Nanobody edits against a Notoacmeibacter protein-L-isoaspartate O-methyltransferase

This site on the Notoacmeibacter protein-L-isoaspartate O-methyltransferase posed a mixed chemical problem: a binder had to satisfy exposed strand backbone while accommodating both charged and hydrophobic side chains. All structures and binding effects described here were computed, not measured.

Target sequence: MMSEGFAAFALRARENGITDPALVSAFEKAGRDHFVDPAYRDAIWQPRSLPIKCGETLESPDQQIRILARLDLKPGLNVLEIGTGSGFTAAVIGAQAEKLISVERYRTLATAAAGQMKRLGFTHVSIRHGSAFDVLETGEGPFDRMIVWSSFSELPRNISNMMASGGIAVLAIGEPEQQQTVARLEKVGSRFERTDFATARMQPLAEEKALFL

Starting nanobody: QVQLVESGGGLVQAGGSLRLSCAASGRTSSLKATGWFRQAQGKEREFVATITSDGIIVYYTNSVKGRFTISRDDATNTVYLQMNSLKPEDTAIYYCAASRKGIPSYRNFISIVDYWGQGTQVTVSS

Folding the sequences together gives this model.
């Protein structure tokens, strides 16, 4: 069953060349209304960001589907997400992934997102309250897919070891507080082949904020 | 004070292969990225490929993907461009380029090039 808001979003995605039916279906089935303050219920599928707790935002669904489409999600993949936020994208990824680890620095957000995964019956999705730096250094993996919702000025040194052969990472590269480039890195042998496909204005990856909430 | 010296250019038949080399000398530890540009007669200099100094990330212009491979040898501070399945459209002067600032966007790499080589001619006959 399709709401008017979701139908409009799906049409916009199609107009932008995003036609993967599994991805579009995952966006609908995640139940985006569960991840937003009821005051914004009528805006959940509009092409805008919405406020969530901890001074964070839920990114527009149009930006989310554009970025996730380039991640090339498929059944059976082991996925790492940095920046759980509300948990909406974790729910979208969890609809297809064999295993998902999603890391959130804010306890309030991580707890709420974990509750949403339990509601969805997603026992294969682990929401972790912690520093993204800790996960990037633990050697968990290799991952088939990695999505980072924060910007980097410099890539982690161990990123190649974290990614499986043929693995795909999507992340923002550029200075904090400036418009960054969203890059797709595909692992080919021991190297990544980079393709730039979008711009974003993502928050920097910072351990300091995890300590306050 | 980095010097870049290209070699390996020449004349080759379409479908053939060439390997270009770019030897870097001087204060090479300051480099973040090294790559290749080309300039066909009457055209603007265009980006071909780049590799980061740690060798982890490569980027290719679309017209050379699958045909060209960029690589590096840290021991000799040399960057290579293996060019296979060459086409007459690949005919150009090929320039080695290096930057101390090559991370934010490969689309704008030419604007941050700090050092240029002299160039080496590649001619692909039909």

Numbering is sequential along each chain; residues cited above 150 belong to the target, all others to the binder. Initially, Ile56 and Val58 in CDR2 paired backbone to backbone with the target's Phe192–Arg194 strand, while CDR3 also met Arg194. Each candidate was made from the parent, the best design so far.

The first candidate put lysine in place of Gly55, alanine in place of Ile56 and alanine in place of Pro104, whose backbones had bonded to Arg191, Phe192 and Arg194, respectively. The predicted effect was unfavorable for binding. No reliable pose emerged to explain why.

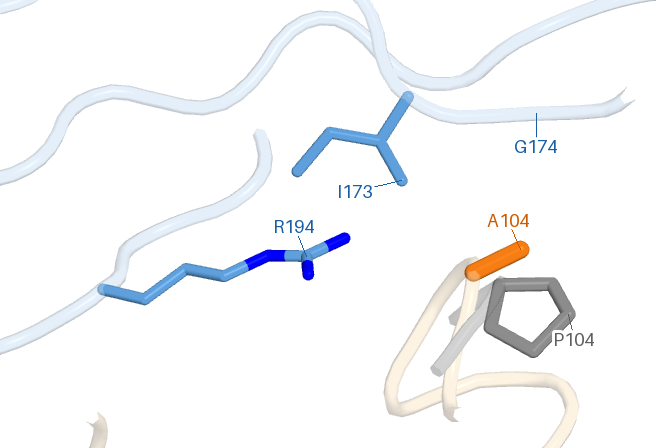
Alanine in place of Pro104 near Ile173 and Arg194, with the old side chain gray, the new orange and the target blue. Only one of the repeated predictions is pictured each time, with dashes for its possible hydrogen bonds; some don't hold up in repeat predictions, and the text doesn't count them.

Next came tyrosine in place of Ile57, which had touched Leu155, Phe192 and Arg194, and serine in place of Pro104. Per the model, the pair probably enhanced recognition greatly, and this became the parent. Tyr57 lay against Leu155, Pro156, Ile159, Leu185 and Phe192 and hydrogen-bonded to Pro156's backbone, while Ser104's backbone bonded to Thr181 as well as Arg194. The ring plausibly covered the hydrophobic patch better, and serine supplied a backbone NH that proline lacks.

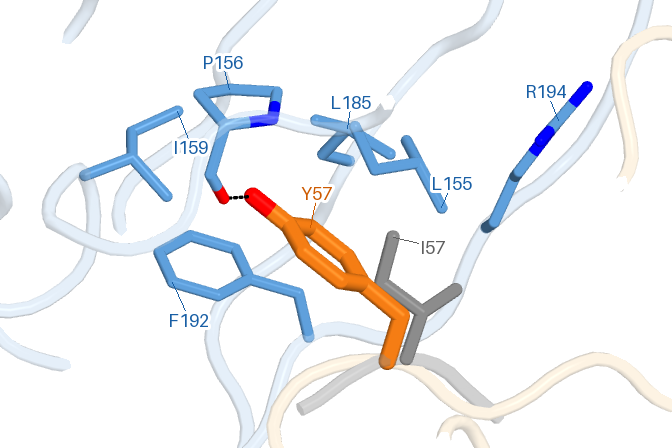
Tyrosine in place of Ile57, among Leu155, Pro156, Leu185 and Phe192.

Valine in place of Ala33, which lacked steady contact, accompanied leucine in place of Ile56, then touching Arg157 and Phe192, and valine in place of Ile103, backbone-bonded to Arg194. Carrying these, the binder was predicted to bind better and became the parent. Leu56 stopped packing against Phe192, the backbone bonds persisted, and Tyr59 reached Asp196. No single cause stood out.

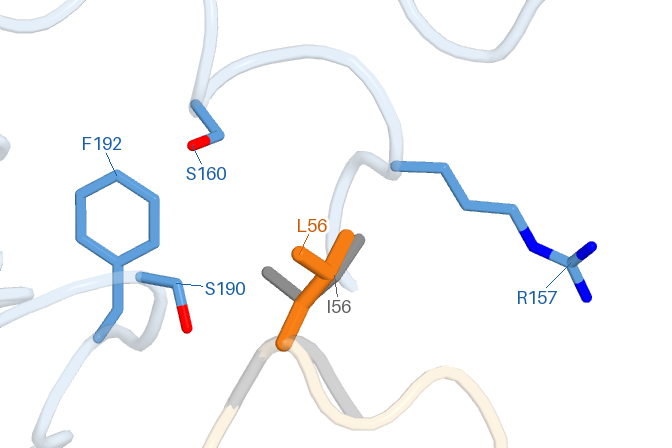
Leucine in place of Ile56, beside Arg157 and Phe192.

Another candidate combined alanine in place of Ile51, glutamate in place of Leu56 and glutamine in place of Tyr57, residues resting on Arg191, Arg157 and the hydrophobic patch, respectively. Modelled binding was far worse than the parent's. The pose was uncertain, but lost nonpolar surface was a plausible cause.

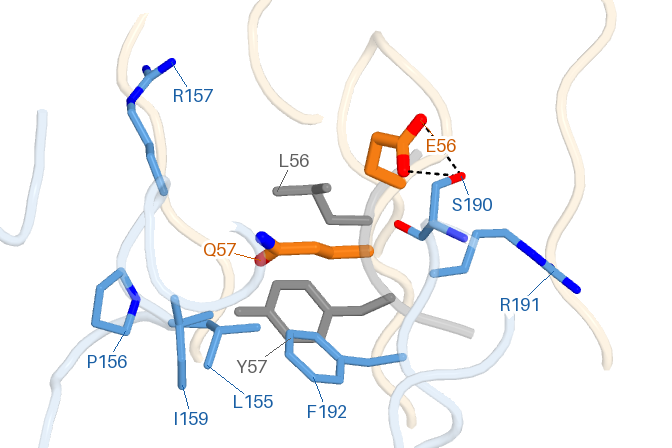
Glutamine in place of Tyr57 and glutamate in place of Leu56, near Leu155, Arg157 and Phe192.

Phenylalanine in place of Tyr57 removed the hydroxyl at the patch, alongside isoleucine in place of Val103, bonded to Arg194, and aspartate in place of Arg107, which had no steady partner. The predicted binding outlook was likely neutral, and the parent stayed. Phe57 covered the patch without bonding to Pro156, suggesting that the ring mattered more than the hydroxyl.

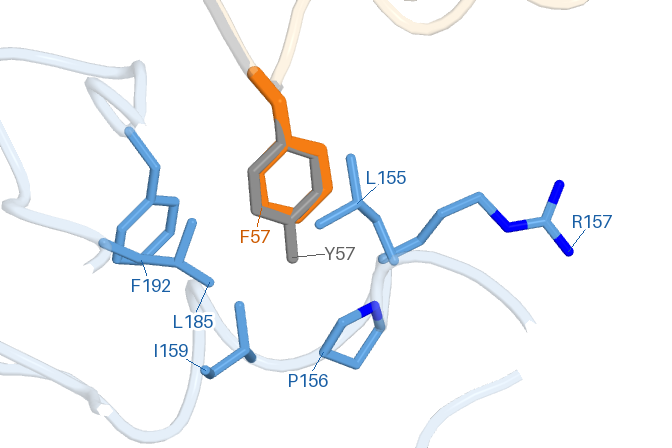
Phenylalanine in place of Tyr57, among Leu155, Pro156 and Phe192.

Tyrosine in place of Ile51, on Arg191, came with phenylalanine in place of Tyr59, which had spanned Arg194, Thr195 and Asp196. Relative to the parent, these made the computed interaction much weaker. Tyr51 hydrogen-bonded to Arg191, but Gly55's bond there vanished, Tyr60 left Glu193 and Phe59 missed Asp196. The larger residue at 51 may have displaced CDR2.

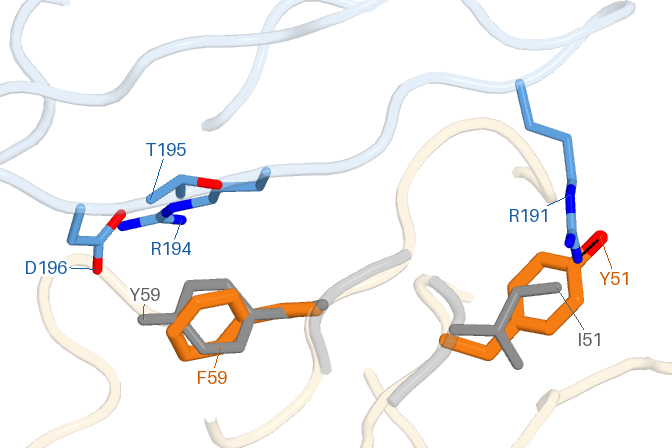
Phenylalanine in place of Tyr59 and tyrosine in place of Ile51, with Arg191, Arg194 and Asp196.

Phenylalanine went in place of both Gly55, backbone-bonded to Arg191, and Ser104, backbone-bonded to Thr181 and Arg194. The predicted effect was strongly unfavorable. Without a dependable pose, crowding remained only a guess.

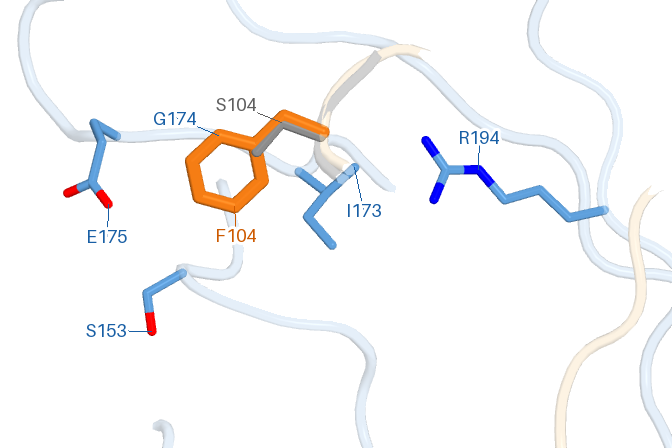
Phenylalanine in place of Ser104, near Ile173, Gly174 and Arg194.

The following candidate had glycine in place of Ser53, tyrosine in place of Ser105 and proline in place of Arg107. Ser105 had grazed Thr181, Arg194 and Asp196; the others lacked steady contacts. According to the model, recognition probably improved, and all three were carried forward. Tyr105 only brushed Thr181, while Ser104 gained contact with Ile173. Direct contacts explained little, though loop shape may have changed.

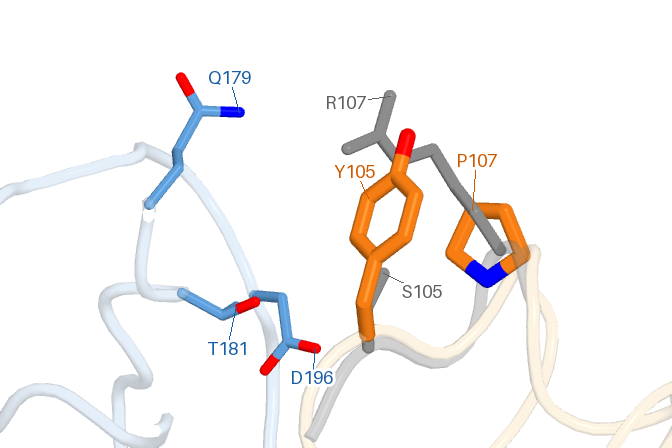
Tyrosine in place of Ser105 and proline in place of Arg107, with Gln179, Thr181 and Asp196.

Glutamine in place of Ile51, glutamate in place of Leu56 and lysine in place of Tyr59 altered side chains lying against Arg191, Arg157 and Arg194–Asp196, respectively. With these, the binder was expected to bind far worse than the parent. Gln51 hydrogen-bonded to Arg191 and Lys59 formed a salt bridge with Asp196, but the lysine sat near positively charged Arg194. Packing against Arg157 and Ser104's bonds disappeared, losses that apparently outweighed the new polar pairs.

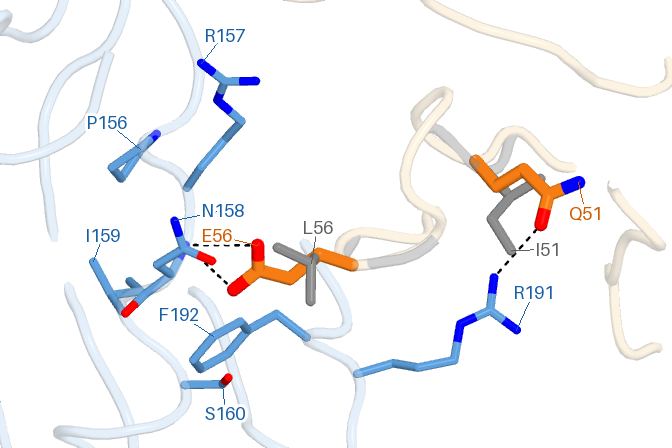
Glutamate in place of Leu56 and glutamine in place of Ile51, near Arg157 and Arg191.

Phenylalanine in place of Gly55 returned, now with leucine in place of Val103; the old backbones had bonded to Arg191 and Arg194. The computed outlook was strongly negative, with no trustworthy pose. Suspicion fell on losing glycine, since position 103 had accepted the similarly sized isoleucine.

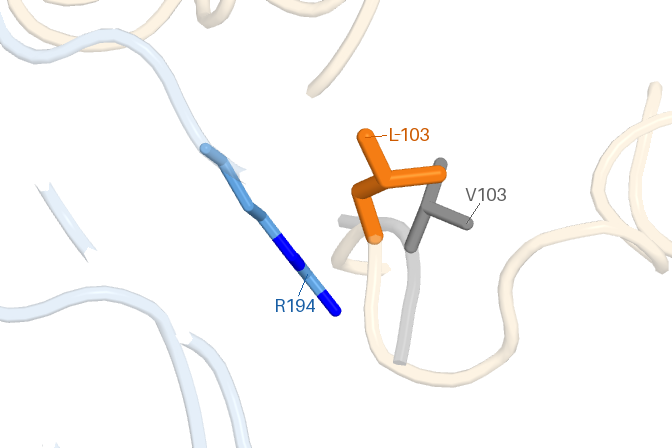
Leucine in place of Val103, beside Arg194.

Isoleucine in place of both Leu56, on Arg157, and Tyr57, on the patch, restored two starting residues. This made the predicted interaction weaker than the parent's. Ile56 touched Ser160 and Phe192, while Ile57 reached Leu155, Leu185 and Arg194 but missed Pro156 and Phe192, consistent with a preference for a ring there.

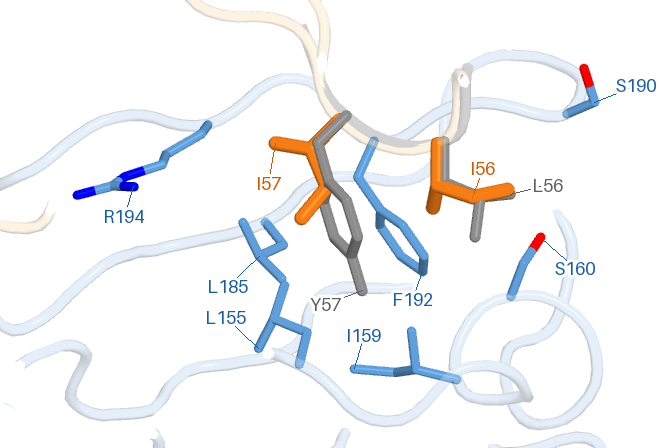
Isoleucine in place of Tyr57 and Leu56, near Leu155, Leu185 and Phe192.

Glutamate in place of Tyr57, on the patch, was paired with arginine in place of Ser104, which had met Ile173, Thr181 and Arg194. The modelled effect was very unfavorable, and the pose unresolved. Charge against hydrophobic residues, or an arginine beside Arg194, could have been responsible.

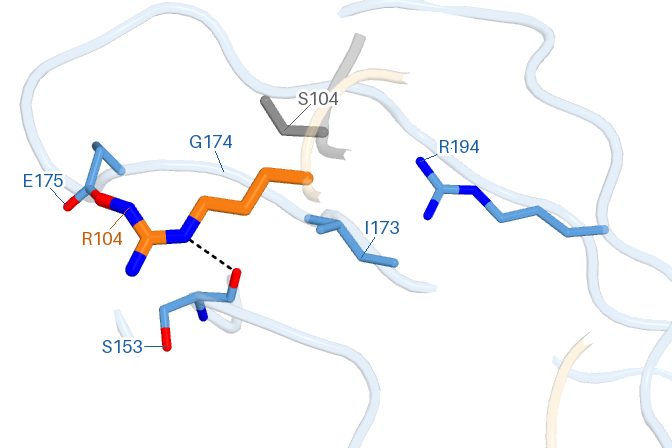
Arginine in place of Ser104, near Ile173, Glu175 and Arg194.

Leucine in place of both Ile51 and Gly55, partners of Arg191, joined phenylalanine in place of Tyr59, along Arg194–Asp196. Per the model, these probably impaired recognition severely. Both Arg191 contacts survived and Phe59 lost only Thr195, so the contacts hardly explained so large a drop.

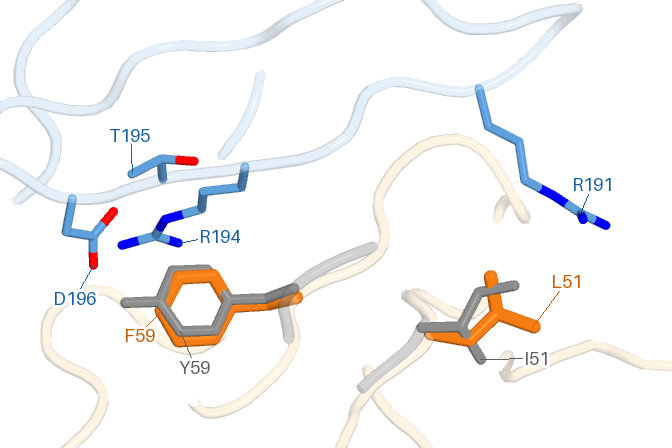
Phenylalanine in place of Tyr59 and leucine in place of Ile51, with Arg191 and Thr195.

Glycine in place of both Val58 and Ser104 came with valine in place of Tyr59. Val58 had paired with the strand and touched Glu193, Tyr59 had covered Arg194–Asp196, and Ser104 had bonded to Thr181 and Arg194. So edited, the binder was predicted to bind far worse. No pose was convincing; reduced packing and a looser backbone were possible causes.

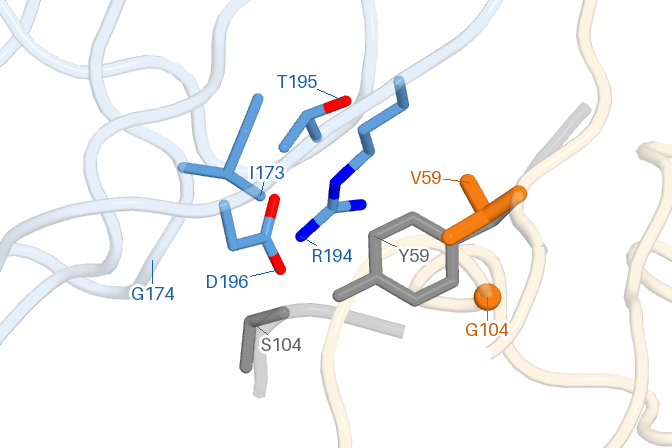
Glycine in place of Ser104 and valine in place of Tyr59, laid onto the parent's pose near Ile173 and Arg194.

Asparagine in place of Ser104, against Ile173, accompanied serine in place of Tyr105, which had skimmed Thr181. Predicted binding was far worse than the parent's. Asn104 kept the backbone bonds but lost Ile173, and Ser105 lightly touched Thr181 and Arg194. Earlier parents had tolerated Ser105, so a poor fit of asparagine seemed likelier, though neither edit was isolated.

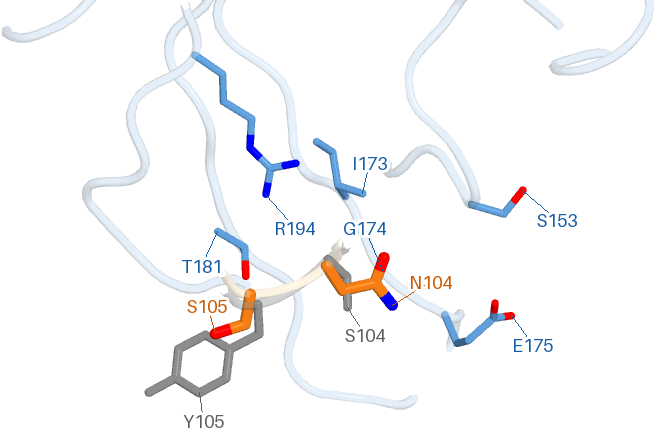
Asparagine in place of Ser104 and serine in place of Tyr105, near Ile173, Thr181 and Arg194.

The best design overall carried Val33, Gly53, Leu56, Tyr57, Val103, Ser104, Tyr105 and Pro107, and was predicted to bind far better than the start. Its confidently modelled interface also included a salt bridge from Lys32 to Glu154.

Final sequence: QVQLVESGGGLVQAGGSLRLSCAASGRTSSLKVTGWFRQAQGKEREFVATITGDGLYVYYTNSVKGRFTISRDDATNTVYLQMNSLKPEDTAIYYCAASRKGVSYYPNFISIVDYWGQGTQVTVSS

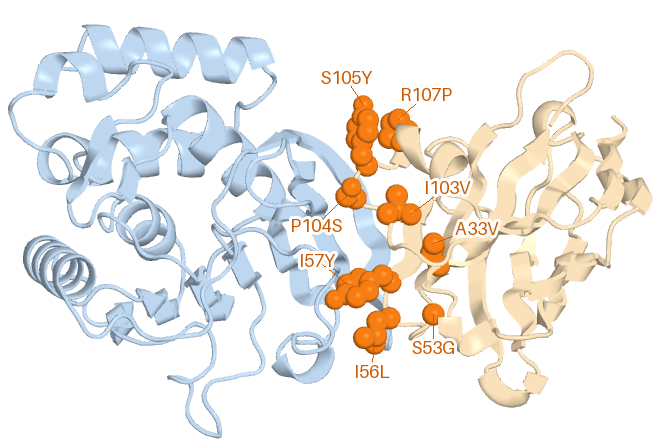
The final complex, target pale blue and binder pale orange, with side chains differing from the start as orange spheres.

The predictions favored a binder that paired its backbone at 56 and 58 with the target strand and set an aromatic ring at 57 against Leu155, Pro156, Leu185 and Phe192. They also favored aliphatic residues at 56, 58 and 103, isoleucine at 51, glycine at 55, tyrosine at 59 along Arg194–Asp196, and a small serine at 104 whose backbone reached Thr181 and Arg194. They argued against bulk at 55 or 104, charge at 56, 57 or 59, and trading packing for new polar pairs. Because edits always came in groups, each positional preference remained an inference.